# Designing a minibinder against a DUF2188 domain-containing protein

The starting design is a 92-residue minibinder that sets its β-strands against those of a DUF2188 domain-containing protein from Alphaproteobacteria.

Target sequence: MARALHIVINSMDRWWVDFEGRATGPFETIQQAAVEAQAIARVTARETGRIAEVLAPDASGKYWVVWTSARDGAPKALEFLTGQAA

Starting binder: MKKIKVKKSEDGNSAYVTDEDINGVLGGVKHGYASLKKISKKGIPIYEVNVLIKEDPDDEDDYSFKSFRFEIEEKDPVKAFRKALKKVEKKL

Predicted starting complex, target first:
């Protein structure tokens, strides 16, 4: 069963959550988009039984898994997005 | 380039490709994702294509991804994906 990837993405100067071709947004900040992406991913995991993940970029543009249902389903704080250029 | 199965949204403005299809094109990628979004409203479509490829495909504890972003002028989103993945292949 394929993992359900929820991607936090900047497009047209706004933040969006992309899930399998569906974009949720716009949001003004990456933090707002990431919080919503996590909420959506939890629903996806519960409704489909898939491993659901949220991917978000750091300040350099590199993407990371910032939340996964595979690790107890507990939400992980998105602290690395709040100024973690270091 | 191998066949790529692209899954389109119902409104046709976005699409995605799963990691099985990306692995088939790029080889050795265990976890990848590509999506596109139409960013133009007029004339020939311009698609923003984002491709995410796991940094270390053999290290299951590495949760980081390289990202590649392209803006591709193309009428067919499937062709836009193929062009983007071909560009990524050259960068790997």
């Amino acid at each position: 069963m394929a993992r359900a990837l929820h991607i936090v993405i900047n497009s047209m100067d706004r933040w969006w959550v992309d899930f399998e071709g569906r974009a949720t947004g716009p949001f003004e900040t990456i933090q707002q988009a990431a919080v919503e992406a996590q909420a959506i991913a939890r629903v996806t995991a519960r409704e489909t039984g898939r491993i659901a993940e949220v991917l978000a970029p750091d300040a350099s543009g590199k993407y990371w898994v910032v939340w996964t249902s595979a690790r107890d389903g507990a939400p992980k704080a998105l602290e690395f997005l709040t100024g973690q250029a270091a | 380039m191998k066949k790529i199965k692209v899954k389109k949204s119902e409104d046709g403005n976005s699409a995605y490709v799963t990691d099985e299809d990306i692995n088939g094109v790029l080889g050795g990628v265990k976890h990848g994702y590509a999506s596109l979004k139409k960013i133009s409203k007029k004339g020939i479509p311009i698609y923003e294509v984002n491709v995410l490829i796991k940094e270390d495909p053999d290290d299951e504890d590495d949760y980081s991804f390289k990202s590649f972003r392209f803006e591709i002028e193309e009428k067919d989103p499937v062709k836009a994906f193929r062009k983007a993945l071909k560009k990524v292949e050259k960068k790997l």

All structures and binding effects here are predicted by computation; none is measured in a laboratory.

The binder's Tyr63 and Phe65 pair, backbone to backbone, with target Val65 and Tyr63. On binder strand 2, Tyr33 rests against target Leu5 and Ile7 and hydrogen-bonds to target Asp18. Binder Glu48 hydrogen-bonds to target Ser11, and binder Glu55 forms a salt bridge with target Lys62.

Each mutant is made from, and compared with, the baseline: the best design so far. Residues belong to the binder unless marked as the target's.

## I39V and E55Q

Together, I39V and E55Q yield a binder predicted to grip the target less firmly than the baseline, which stays unchanged. Both positions lie in loops. Ile39 grazes target Ser11 and Met12, and valine shortens it; glutamine removes the charge that pairs with target Lys62. The mutant cannot be placed reliably on the target, so its contacts are unknown, and neither mutation can be singled out.

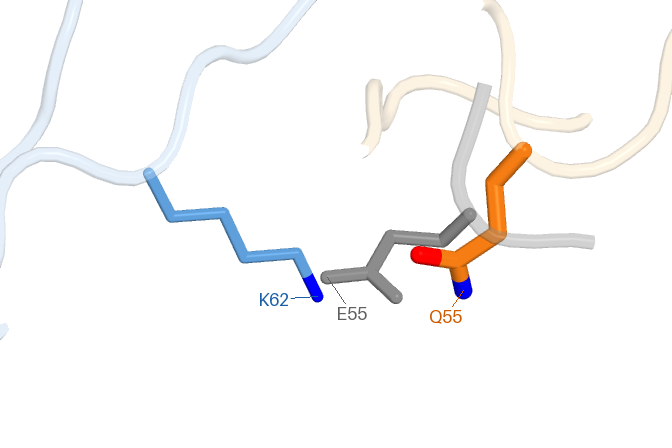
E55Q beside target Lys62, with the old side chain gray, the new one orange and the target blue. Here and below, any dashes link polar atoms that lie close in one sampled model; a bond that most other predictions lack is treated as absent in the text.

## E55L and S64D

In the prediction, E55L with S64D appears inconsequential for binding, and the pair is dropped. Leu55 gives up the salt bridge to target Lys62, while Asp64 on strand 4 forms one with that same lysine. Relocating the negative charge may roughly compensate for removing it.

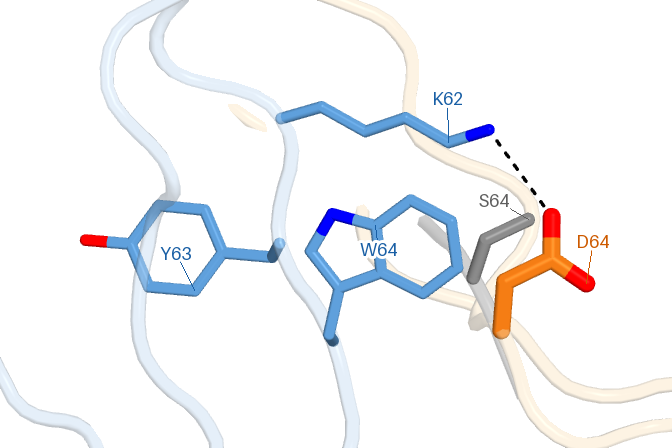
S64D with target Lys62, Tyr63 and Trp64.

## S35V

The S35V substitution enhances predicted affinity and joins the baseline. On strand 2, serine scarcely reaches target Asp18, whereas valine packs against it. β-branched residues also favor strands, so both packing and backbone preference may contribute.

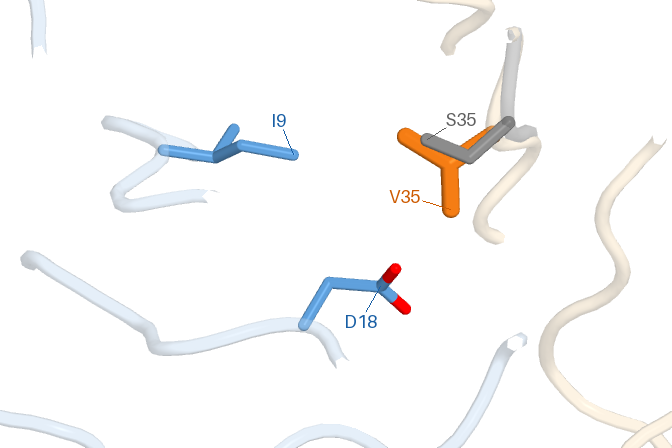
S35V with target Ile9 and Asp18.

## S14T

S14T yields a binder expected to hold the target about as firmly as the baseline, and is not kept. Ser14 on strand 1 only brushes target Gly21 in this baseline; threonine sits against it and hydrogen-bonds to its backbone. Closer contact need not bring an advantage.

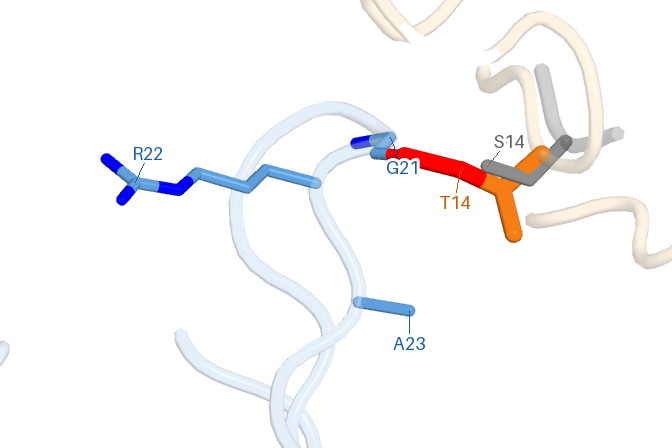
S14T with target Gly21, Arg22 and Ala23.

## H31R

H31R appears highly beneficial to modelled binding and is carried forward. The loop histidine has no persistent target contact, but the longer, positively charged arginine forms a salt bridge with target Glu53. Elsewhere, Glu10 pairs with target Arg22. These gains apparently outweigh arginine's proximity to the like-charged target Arg3 and losses that include Val35's packing and Glu55's salt bridge.

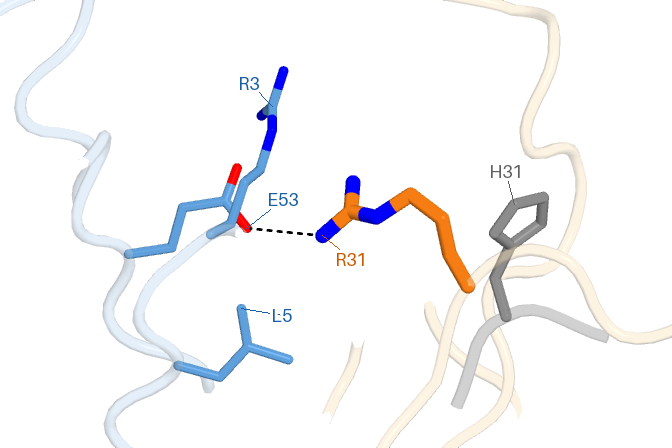
H31R with target Arg3, Leu5 and Glu53.

## N50I

The N50I substitution is essentially neutral for predicted affinity, so Asn50 stays. On strand 3, isoleucine turns a glancing contact with target Ile9 into hydrophobic packing, and Glu55's salt bridge returns. The contacts do not explain why no benefit follows.

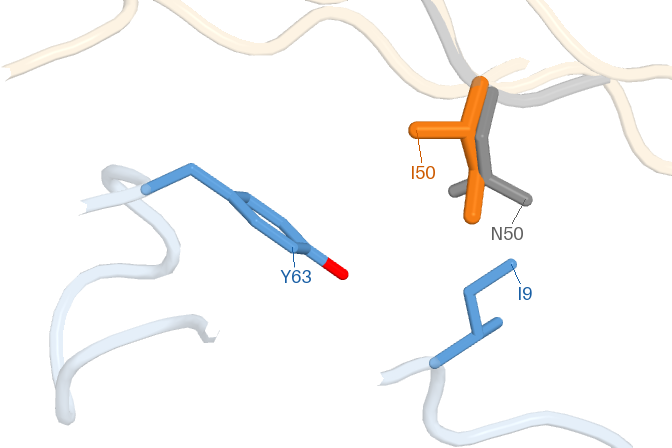
N50I with target Ile9 and Tyr63.

## R31K

R31K yields a binder predicted to grip far less firmly than the baseline, and is rejected. Lysine keeps the charge but loses the bridge to target Glu53 and finds no lasting partner. Charge alone seems insufficient: arginine's reach and its flat, hydrogen-bonding guanidinium group probably matter.

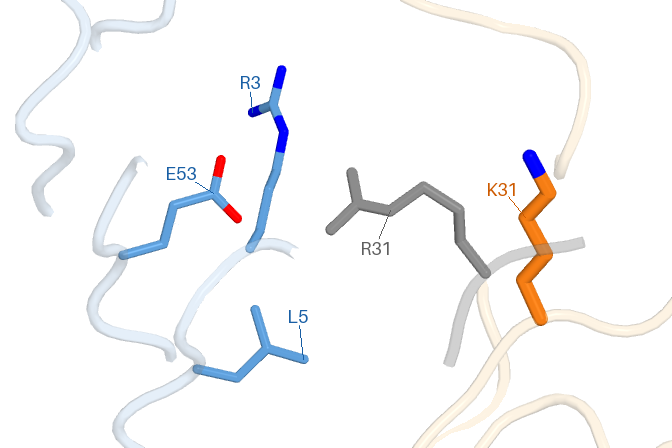
R31K with target Arg3, Leu5 and Glu53.

## R31A

R31A appears detrimental to computed binding, so arginine remains. Alanine cannot bridge to target Glu53 and merely skims target Leu5, and the binder shifts position. The penalty is smaller than with lysine, a difference the contacts do not clearly explain.

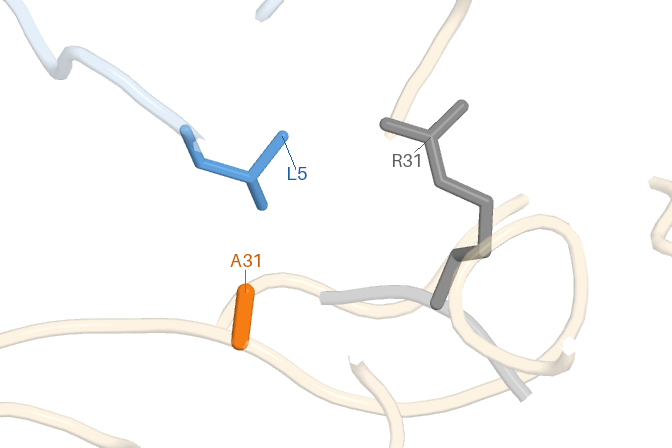
R31A near target Leu5, with the old binder overlaid on the new pose.

## Y33F

The Y33F substitution greatly reduces predicted affinity and is discarded. In the baseline, Tyr33 lies against target Leu5, Ile7, Asp18 and Glu20, hydrogen-bonding to target Asp18 and the backbone of target Glu20 and Gly21. Phenylalanine loses those bonds and settles against target Ile7 and Tyr63 as the binder moves. Because only a hydroxyl is removed, that group likely helps fix the binder's position.

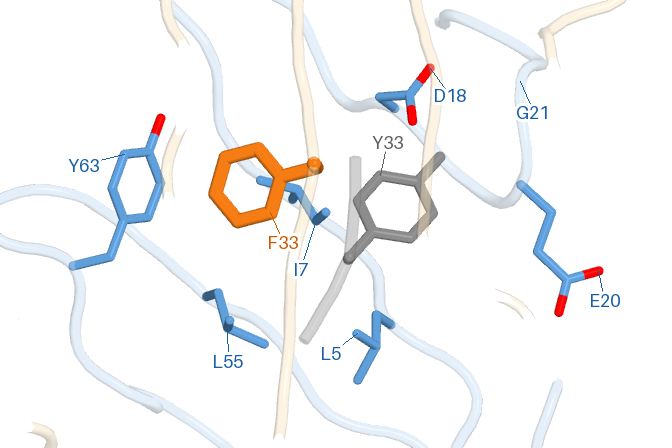
Y33F with target Leu5, Ile7, Asp18, Glu20, Gly21, Leu55 and Tyr63.

## Y33Q and E48D

Y33Q with E48D yields a binder whose modelled grip is much weaker than the baseline's; neither is retained. Glutamine is polar but lacks the ring, and of tyrosine's contacts it keeps only target Ile7. On strand 3, the shorter Asp48 loses the hydrogen bond to target Ser11. The pose changes, and either mutation could contribute.

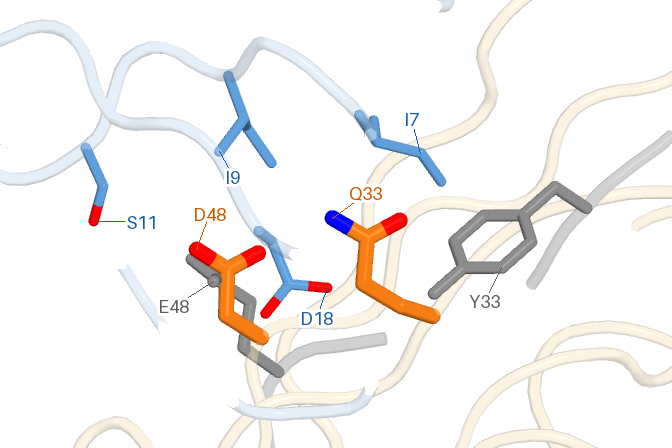
Y33Q and E48D with target Ile7, Ile9, Ser11 and Asp18, the old binder overlaid on the new pose.

## D19E and I39V

D19E with I39V appears strongly detrimental to predicted binding, and the baseline stands. Asp19 on helix 1 rests on target Leu5, whereas the longer glutamate only grazes target Ala2. Valine loses Ile39's packing against target Met12. The binder shifts, and Tyr33 loses its hydrogen bond to target Asp18. Conservative mutations can thus be costly, although their separate effects are unresolved here.

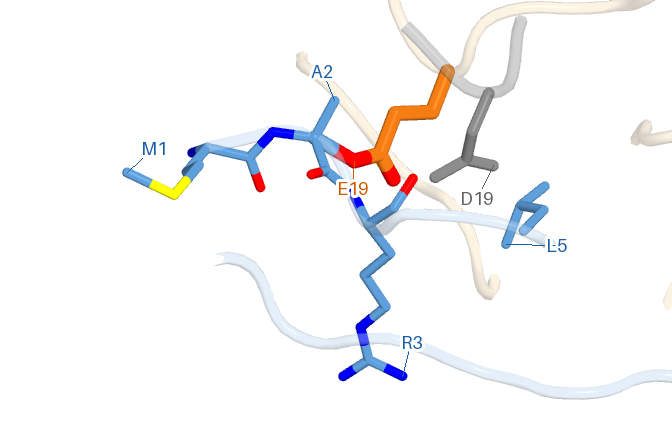
D19E with target Met1, Ala2, Arg3 and Leu5.

## R31Y

The R31Y substitution sharply reduces computed affinity and is set aside. In a shifted pose, tyrosine leans on target Leu5, while the bridge to target Glu53 disappears, as does Glu10's to target Arg22. Aromatic packing seems a poor replacement for arginine's ion pair.

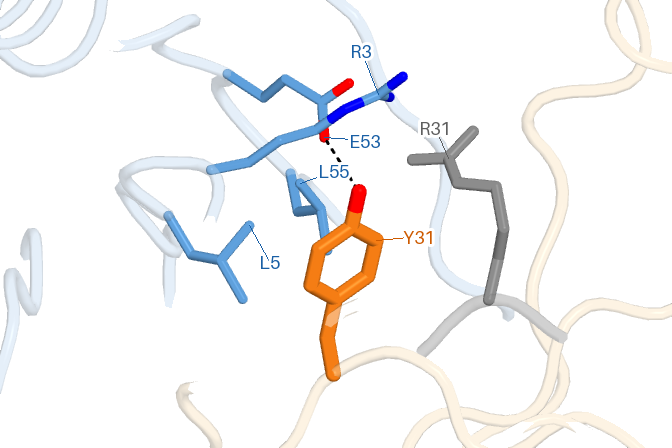
R31Y with target Arg3, Leu5, Glu53 and Leu55, the old binder overlaid on the new pose.

## G32W

G32W yields a binder expected to grip much less firmly than the baseline, so glycine stays. Gly32 on strand 2 lightly touches target Leu5; tryptophan, despite its size, makes no stable target contact. Asp19 and Tyr33 lose packing as well. Lying between Arg31 and Tyr33, this position may need glycine's small size or backbone freedom.

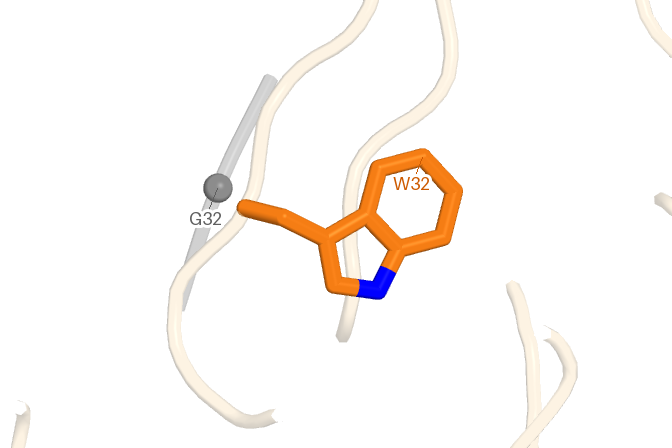
G32W, with no target residue close enough to be drawn.

## R31P

R31P appears very harmful to modelled binding and is not adopted. Proline loses the bridge to target Glu53 without engaging anything else, and Tyr33 no longer packs against target Asp18 or Glu20. Proline may also constrain the loop, but the missing salt bridge is common to every replacement of Arg31.

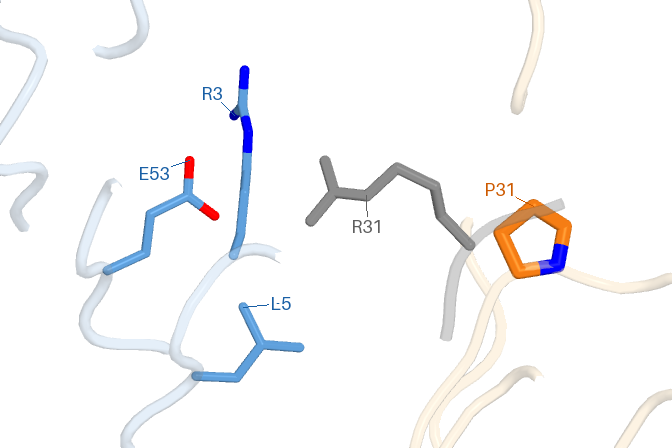
R31P with target Arg3, Leu5 and Glu53.

## V35N and P57K

The V35N and P57K substitutions together greatly reduce predicted affinity, and both are dropped. Val35 in this baseline and Asn35 in the mutant only skim the target, and loop position 57 has no consistent contact in either. Yet the binder shifts, loosening Ser14 and Tyr16 from target Gly21. Direct contacts do not explain this; losing valine's strand preference or proline's rigidity might.

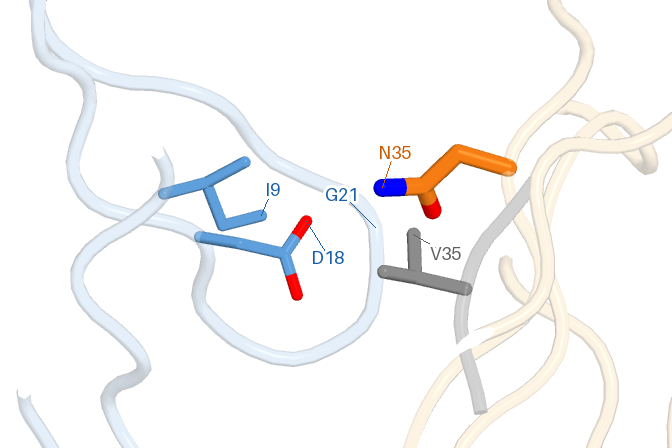
V35N with target Ile9, Asp18 and Gly21.

## K37R and R69K

K37R with R69K yields a binder predicted to grip more firmly than the baseline, and both are kept. On strand 2, Lys37 makes only glancing contacts, whereas arginine forms a salt bridge with target Asp18, hydrogen-bonds to the backbone of target Gly21 and lies against target Ala23. On strand 4, Arg69 has no regular partner, while lysine hydrogen-bonds to the backbone of target Asn10. Val35 and Asn50 also gain packing. Either mutation, or both, could supply the benefit.

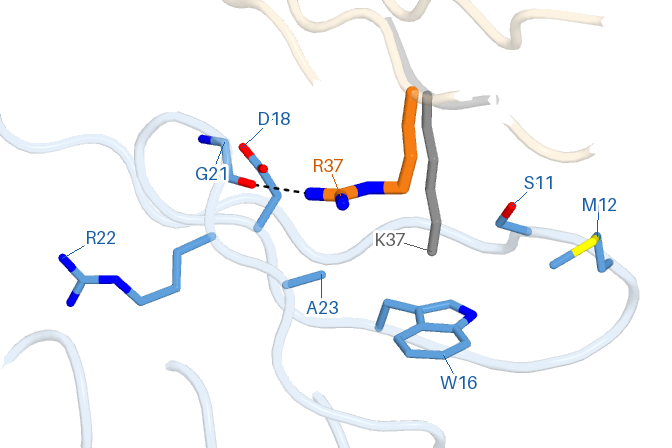
K37R with nearby target residues, including Asp18, Gly21 and Ala23.

## The resulting design

The best design overall carries S35V, H31R, K37R and R69K. It is predicted to bind far better than the starting design, and its interface is modelled with confidence.

Final binder: MKKIKVKKSEDGNSAYVTDEDINGVLGGVKRGYAVLRKISKKGIPIYEVNVLIKEDPDDEDDYSFKSFKFEIEEKDPVKAFRKALKKVEKKL

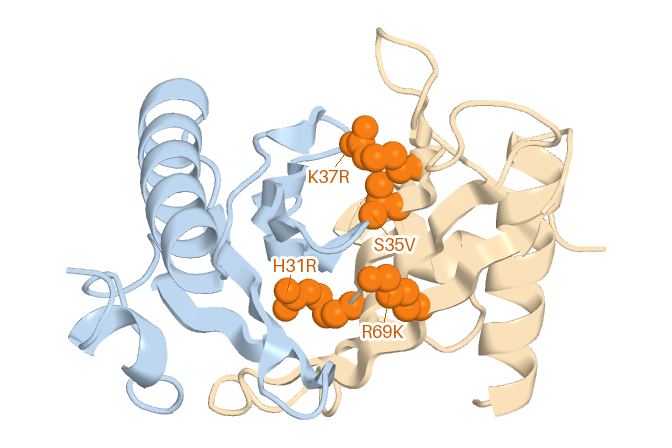
The final complex, with the target pale blue, the binder pale orange and side chains that differ from the start as orange spheres.

## What this target wants from a binder

The predictions favor a binder that pairs its backbone with the strand bearing target Tyr63 and Val65, supported by hydrophobic Leu52 and Phe65. This arrangement is present in both the starting and final designs, although no mutant tests it directly.

The clearest predicted preferences are arginine at position 31, reaching target Glu53, and tyrosine at 33, combining a ring against target Leu5 and Ile7 with hydrogen bonds around target Asp18. Between them, glycine is favored over tryptophan, and valine suits position 35 better than serine. Arg37 and Lys69 are favored as a pair, offering a positive charge to target Asp18 and hydrogen-bond donors to the target backbone.

The predictions argue against replacing Arg31, even with lysine, or removing Tyr33's hydroxyl. They also suggest preserving Asp19, Ile39, Glu48 and Pro57, though that evidence comes only from combined mutations. Extra contact at positions 14 and 50 brings no clear gain, while every mutant that shifts the binder's pose is predicted to bind less well.